Substitutions in a nanobody against an integrating conjugative element protein

The target was an integrating conjugative element protein, or possibly one domain of it. Its binding site combined a proline-rich stretch of helix and loop, a largely hydrophobic strand surface and neighbouring loops.

Target sequence: MNRRRWVTLCICLWWTVGALGAPSQLPDPRALTWALPVHSTRLSPGAVSPRTLKLPGFTPLFLVGHDAASLEWLAKHAQTLQDLGASGLAVEVADAPALRRIQAAAPGLDIWPVSGDDIAERLELEHYPVLITPTGLEQ

Starting nanobody sequence: QWQLVESGGGLVQAGGSLRLSCTASGFTISNYVLGWYRQTAGNEREWVAFILPSGIPFYADSVKGRFTISRDNAKNTVYLQMNSLKPEDTAVYYCAARRANYPNTSWGQGTPVTVSS

In silico complex, binder last:
């Protein structure tokens, strides 16, 4: 059993998996409850003034929290964000129910529970919700 | 026409390093979530690392501090730098790509890695 399984499985698995795809997908952001809680010391809910940026090649990225303004903003802009191919960071998320509420506000968008402190420092951001594009900040 | 092609696998001694590469053709990776999975004989495929279009990486606990995922959108390539390799890292490593905000995943054919004691 074991000796025969080694040779056959290696050959069959190599060709089958490569040709037919895999039984599982890349991690679903809804399943990242092990990354919780997420806190962003440099960010809080608030107004964001438009600002010009020069970030060639930057993939559009939005930041949201679990606050009511973030949820409203996300529902309002969901189609625009999807058309841009933007992905999101849930930058302030206490627990799994909060993460689900954020994701339910825009169910077609990938929203990952990740601290926004690094990007906030780099771009001198203080508030969310915000959309970051190669050409600017937008709220 | 769409392909993911892995390279860089092979035989290495424990404590050694390998760098895996995965180059996409037929599509541009800039708006894709990219990842590496691995599979040992008789087991299900497990995720190893993935990287967002923004460049934010995630790692499985078993590889944190030893493996580094990165992407080079200009070369249409994702990398896995594997340091301090252990015999337990022996597996076939698969590259995977999923367009951000869409469920479809494309897979490479895999590249075998063997870590000898």

All structures and binding outcomes were computational estimates, and none was measured. Residues are numbered sequentially along each chain, without an antibody numbering scheme. Each trial altered the running best nanobody and was compared with it, and substitutions were carried forward only where stated.

1. The first trial changed leucine 52 to isoleucine in CDR2, one of the binder's three recognition loops. The leucine had rested against target Trp112. Predicted affinity was higher, and the variant became the running best. Ile52 met the same tryptophan, so the contacts did not explain the gain, although a side chain branching nearer the backbone may have fitted the ring better.

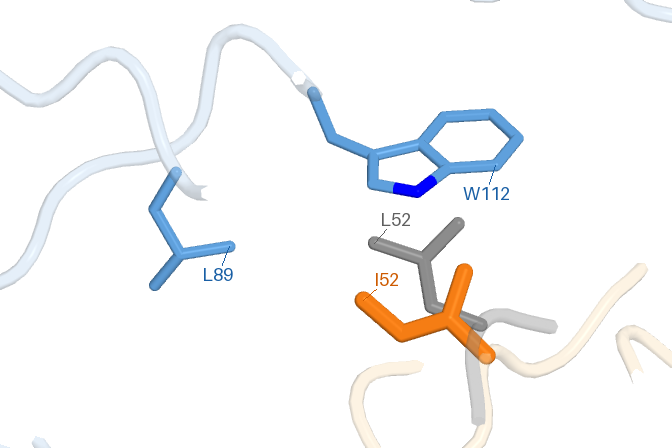
Leucine 52 to isoleucine, with the old side chain gray, the new one orange, and target Leu89 and Trp112 blue. These views use one predicted model apiece and draw its polar contacts as dashes; some don't hold up in repeat predictions, and the text doesn't count them.

2. Glycine 35 to methionine in CDR1 was combined with serine 54 to alanine and glycine 55 to proline in CDR2. Ser54 had touched target Leu61, while neither glycine had a lasting partner. The modelled interaction got stronger, and all three were kept. Met35 reached target Leu26 and Pro27, Ala54 stayed on Leu61, and Pro55 made no persistent contact. Added hydrophobic packing or a stiffer loop could have helped, but the contributions were not separated.

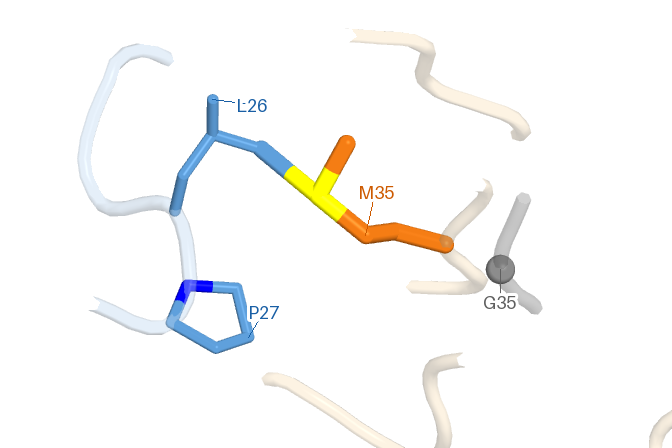
Glycine 35 to methionine, beside target Leu26 and Pro27.

3. In CDR3, asparagine 101 to tyrosine was tried alone. The asparagine side chain had hydrogen-bonded to the backbone of target Ala86 and Asp110 and lain against Leu109, while its own backbone bonded to Asp110. Predicted affinity was much lower. Tyr101 exchanged this network for packing against target Gly108. A bulky ring probably could not replace a compact amide, which both donates and accepts hydrogen bonds.

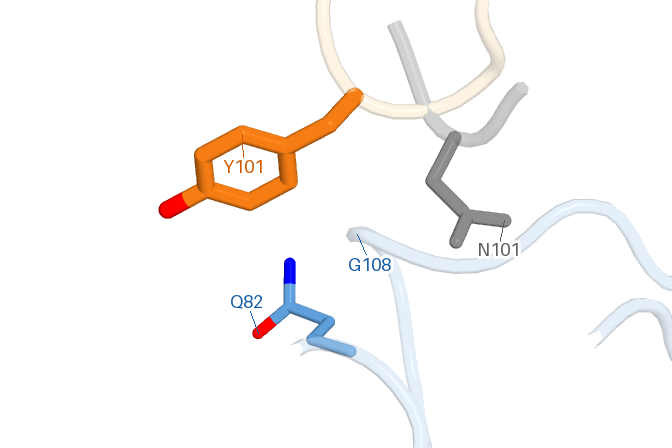
Asparagine 101 to tyrosine near target Gln82 and Gly108, with the old binder laid onto the new pose.

4. This trial changed isoleucine 56 to valine in CDR2, with asparagine 101 to glycine and proline 103 to tyrosine in CDR3. Ile56 had spanned target Leu89 and Val114, Asn101 had held its network, and Pro103 had lacked a regular partner. The variant greatly underperformed in silico. The binder shifted, Val56 lost Leu89, and Gly101 kept only its backbone bond to target Asp110. Tyr103 packed against and hydrogen-bonded to target Arg30, apparently without making up for the losses.

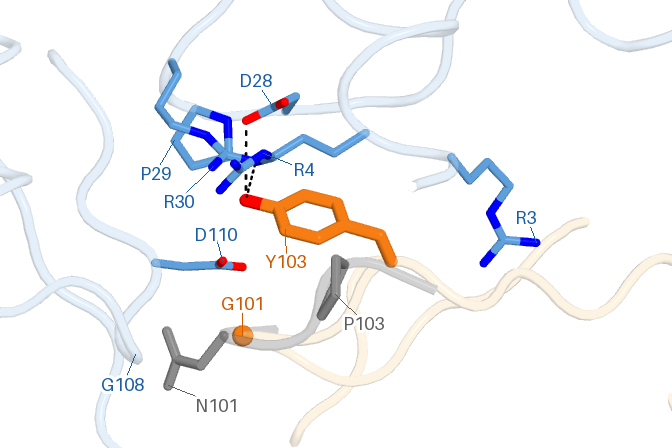
Asparagine 101 to glycine and proline 103 to tyrosine, with target residues including Arg30 and Asp110.

5. Valine 33 to asparagine and methionine 35 to tryptophan in CDR1 accompanied threonine 105 to aspartate in CDR3. On the target, Val33 had grazed Asp110 and Trp112, Met35 had covered Leu26 and Pro27, and Thr105 had met Leu26. The set was predicted to destabilize the complex severely. Asn33 retained the light contacts, Trp35 met target Pro29 instead, and Asp105 disengaged. The binder moved, losing interactions that included the salt bridge from its Arg98 to target Asp110. Excess bulk or polarity beside nonpolar residues may have been responsible.

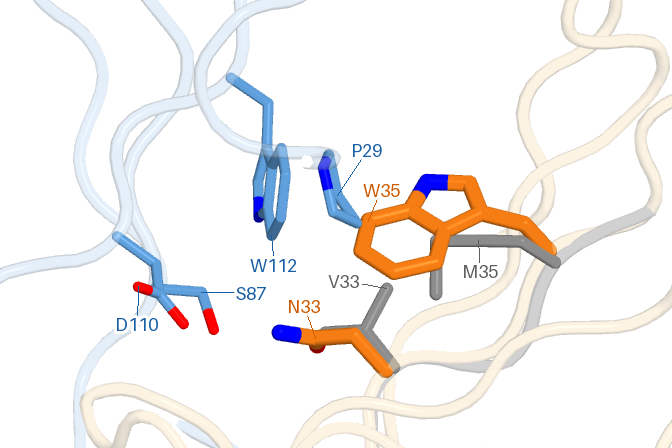
Methionine 35 to tryptophan and valine 33 to asparagine near target Pro29, Asp110 and Trp112, with the old binder laid onto the new pose.

6. Methionine 35 to glycine was tried with isoleucine 52 to proline and, in CDR3, asparagine 104 to aspartate. Met35 had contacted target Leu26 and Pro27, Ile52 had contacted Trp112, and Asn104 had been unengaged. The modelled interaction got much weaker. In a shifted pose, Gly35 only brushed Leu26, Pro52 still met Trp112, and Asp104 remained free. Lost methionine packing and a loop constrained by proline were both plausible causes.

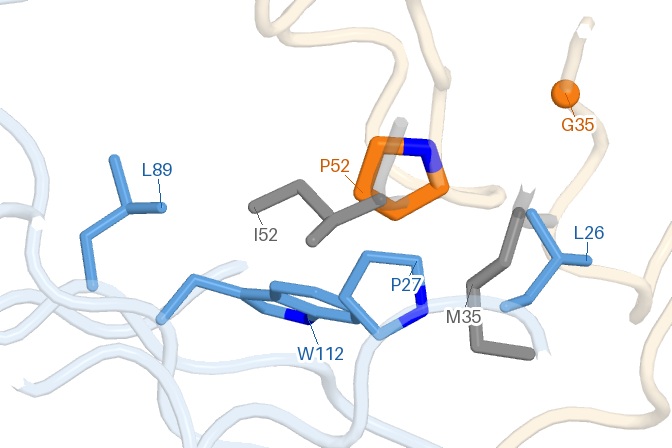
Isoleucine 52 to proline and methionine 35 to glycine, with target Leu26, Pro27, Leu89 and Trp112.

7. Asparagine 101 to glycine was tested by itself, at the position facing target Ala86, Leu109 and Asp110. It was predicted to impair binding greatly. The binder shifted, and Gly101 preserved only the backbone bond to Asp110. This suggested that the asparagine side chain helped position CDR3, and that its removal could have sufficed for the result of trial 4.

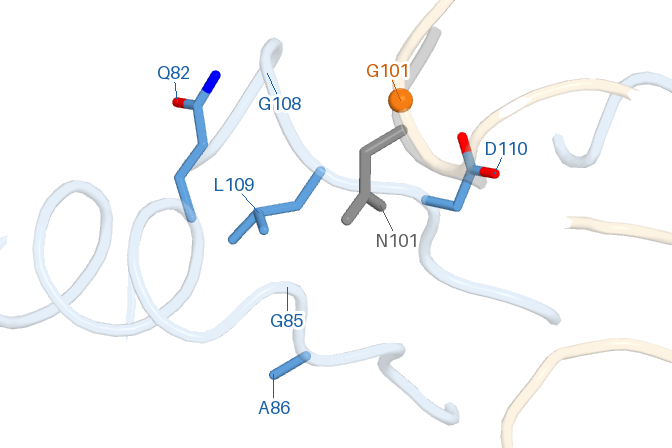
Asparagine 101 to glycine, with target residues including Ala86, Leu109 and Asp110.

8. Phenylalanine 50 to valine and isoleucine 52 to leucine in CDR2 joined tyrosine 102 to histidine in CDR3. Phe50 had lain against target Pro27, Leu32 and Trp112, Ile52 against Trp112, and Tyr102 lightly against Gln82. Predicted affinity was far lower. Val50 scarcely reached Trp112, Leu52 maintained its contact, and His102 had none that lasted. As the binder moved, its Ile56 left target Leu89 and Val114. Removing the ring at 50 may have loosened the hydrophobic interface, though this trial did not isolate it.

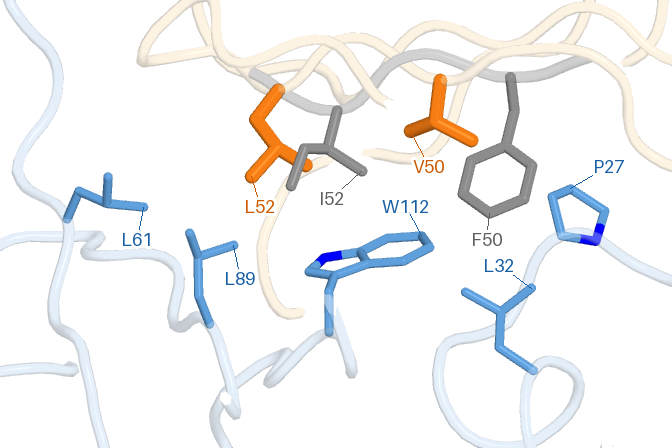
Phenylalanine 50 to valine and isoleucine 52 to leucine, with target residues including Pro27, Leu32 and Trp112.

9. The substitutions were isoleucine 56 to valine and phenylalanine 58 to glutamate in CDR2, plus arginine 99 to glutamate in CDR3. Ile56 had touched target Leu89 and Val114, Phe58 had touched Trp112 and Val114, and Arg99 had no consistent partner. The modelled interaction got far weaker. With the binder displaced, Val56 kept only Leu89, Glu58 lost contact, and Glu99 grazed target Asp110. Carboxylates probably suited neither the hydrophobic strands nor that aspartate, but no single cause was established.

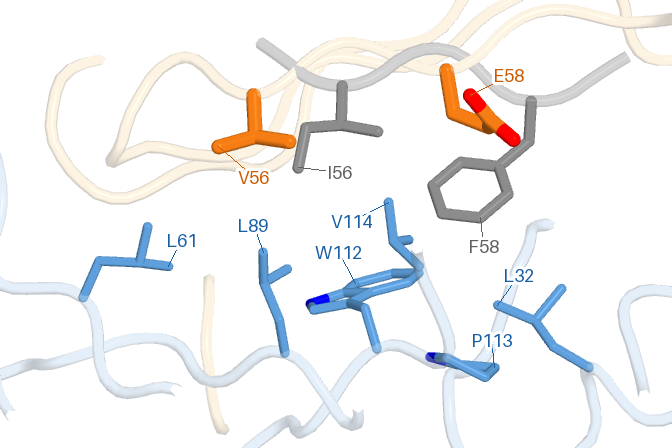
Isoleucine 56 to valine and phenylalanine 58 to glutamate, with target residues including Leu89, Trp112 and Val114.

10. Threonine 105 to isoleucine altered a CDR3 residue that had leaned on target Leu26. The variant outperformed the running best in silico and replaced it. Ile105 only skimmed Leu26, binder Tyr37 stopped packing against that leucine, and the backbone of binder Ser30 gained a hydrogen bond to target Thr59. Local packing did not account for the improvement, which may have been indirect.

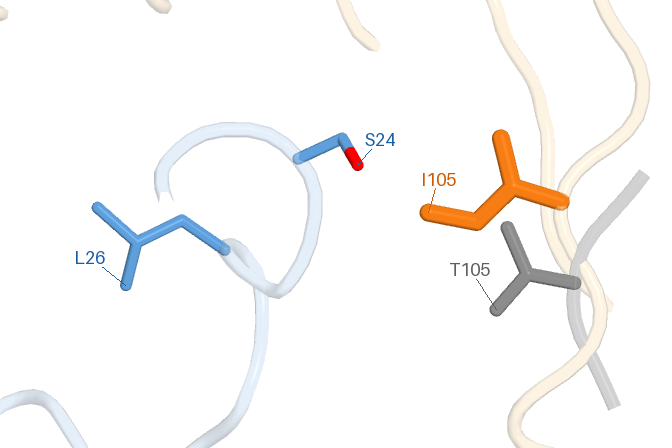
Threonine 105 to isoleucine, beside target Ser24 and Leu26.

11. Isoleucine 52 to proline was examined alone, at the CDR2 contact with target Trp112. It was predicted to destabilize the complex greatly. Pro52 still touched Trp112, but the binder shifted and its Asn31 lost a hydrogen bond to the backbone of target Gly85. Leucine, isoleucine and proline all reached the tryptophan, so proline's restricted backbone was a likelier explanation than any missing local contact.

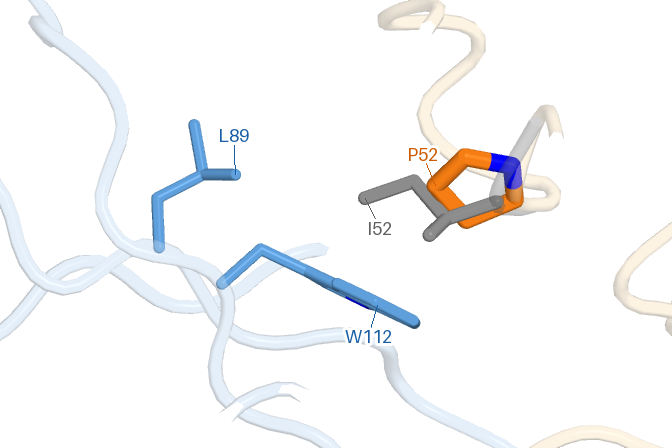
Isoleucine 52 to proline, beside target Leu89 and Trp112.

12. Isoleucine 52 to glutamate, proline 53 to threonine and isoleucine 105 to glutamine were made together. The old residues had touched target Trp112, Thr59 and, faintly, Leu26, respectively. Predicted affinity was much lower. The binder adopted a different pose, with both CDR2 positions disengaged and the Gln105 backbone hydrogen-bonded to target Thr59. The polar replacements probably could not sustain the original hydrophobic fit.

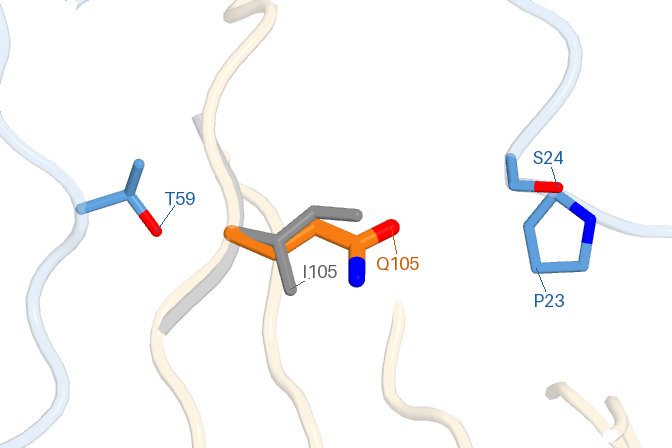
Isoleucine 105 to glutamine with target Pro23, Ser24 and Thr59, the old binder laid onto the new pose.

13. Phenylalanine 50 to valine was tried alone, where the ring had bridged target Pro27, Leu32 and Trp112. The modelled interaction got weaker. Val50 met target Pro29 and Trp112 in a shifted pose, and CDR1 lost its hydrogen bonds to target Thr59 and Gly85. Valine was hydrophobic but apparently too small to span the same surface.

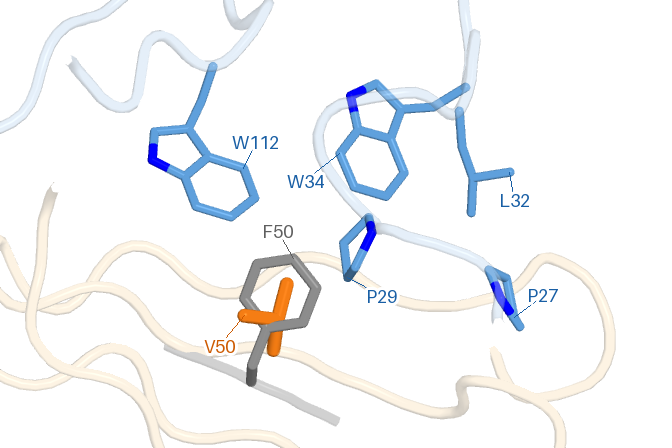
Phenylalanine 50 to valine, with target Pro27, Pro29, Leu32, Trp34 and Trp112.

14. Arginine 98 to tyrosine changed a CDR3 residue that had formed a salt bridge with target Asp110 and a hydrogen bond to the backbone of Pro27. The variant underperformed in silico by a wide margin. Tyr98 hydrogen-bonded to Asp110 and lay against target Trp112, but the binder moved and the same CDR1 bonds disappeared. A neutral hydroxyl was probably a poor replacement for a positive charge beside aspartate.

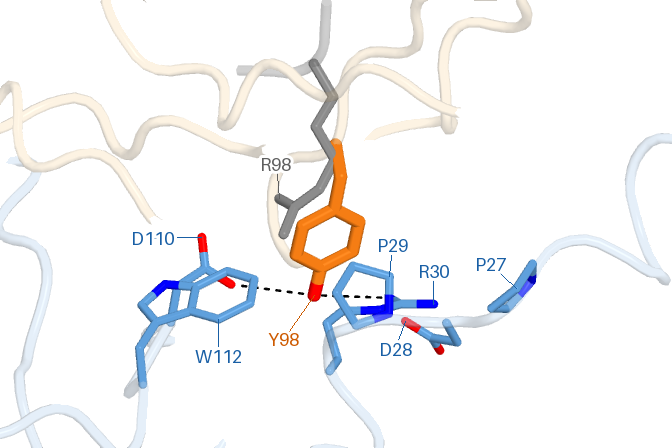
Arginine 98 to tyrosine, with target residues including Pro27, Asp110 and Trp112.

15. Phenylalanine 50 to isoleucine revisited the contact with target Pro27, Leu32 and Trp112. The substitution was predicted to impair binding. Ile50 retained Pro27 and Trp112 but, like valine, missed Leu32. The shifted binder gained contacts elsewhere while losing the CDR1 bonds and the packing of its Trp47 against target Trp34. Both aliphatic replacements thus pointed to a preference for the broad aromatic ring.

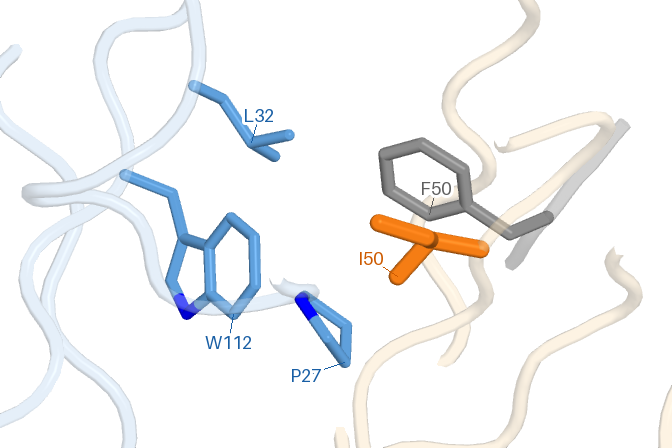
Phenylalanine 50 to isoleucine, with target Pro27, Leu32 and Trp112.

16. This trial combined phenylalanine 50 to arginine, arginine 98 to phenylalanine and asparagine 101 to phenylalanine. These positions had supplied packing around target Trp112, the salt bridge to Asp110 and bonds to the target backbone, respectively. Predicted affinity was far lower. The binder could not be placed reliably, so its new contacts were unknown. Putting charge at a nonpolar position and rings at polar ones probably mismatched the site.

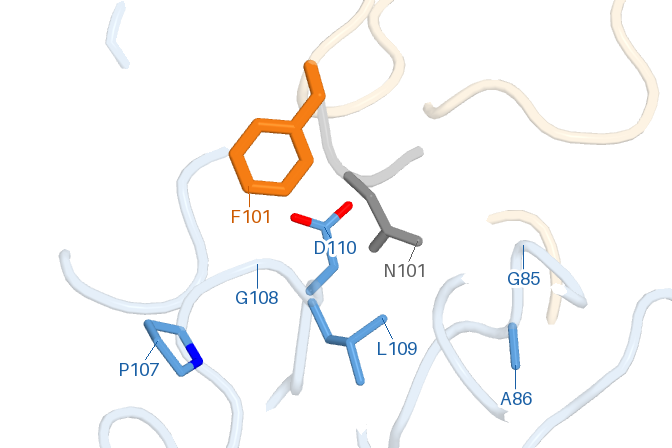
Asparagine 101 to phenylalanine near target Ala86, Leu109 and Asp110, with the variant laid onto the earlier design's pose.

17. Asparagine 101 to serine placed a hydroxyl where the amide side chain had engaged target Ala86, Leu109 and Asp110. The modelled interaction got much weaker. In a shifted pose, Ser101 bonded to the backbone of target Gly108 and Asp110 and kept its own backbone bond to Asp110. Like tyrosine and glycine, however, it lost Ala86 and Leu109, suggesting that asparagine's length and geometry mattered beyond its polarity.

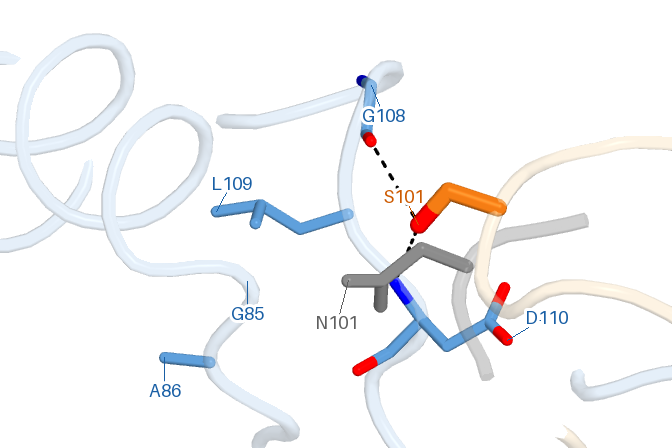
Asparagine 101 to serine, with target Gly85, Ala86, Gly108, Leu109 and Asp110.

The best design overall came from trial 10, and its predicted affinity was much higher than that of the start. It carried glycine 35 to methionine, leucine 52 to isoleucine, serine 54 to alanine, glycine 55 to proline and threonine 105 to isoleucine, and its interface was modelled with confidence.

Final sequence: QWQLVESGGGLVQAGGSLRLSCTASGFTISNYVLMWYRQTAGNEREWVAFIIPAPIPFYADSVKGRFTISRDNAKNTVYLQMNSLKPEDTAVYYCAARRANYPNISWGQGTPVTVSS

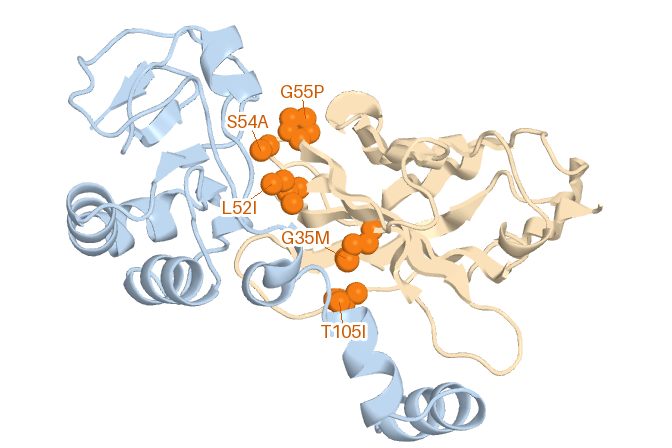
The final complex, with the target pale blue, the binder pale orange and side chains that differ from the start as orange spheres.

Against this target, the predictions favored a hydrophobic CDR2 face. Binder Phe50 spanned target Pro27, Leu32 and Trp112, Ile52 met Trp112, and Ile56 and Phe58 gathered around Val114, although those last two were only changed in combinations. In CDR3, the predictions favored a positively charged arginine at 98 opposite target Asp110, and the short amide of asparagine at 101 against the backbone of target Ala86 and Asp110. Binder Met35, Ala54 and Pro55 were favored as a group, and Ile105 for reasons that remained unclear. Framework Tyr37 and Trp47 also contacted the target but were never varied.

The predictions favored avoiding smaller aliphatic residues at 50, proline at 52, tyrosine at 98, and tyrosine, glycine or serine at 101. Combined substitutions also argued, less directly, against charged residues on the hydrophobic face.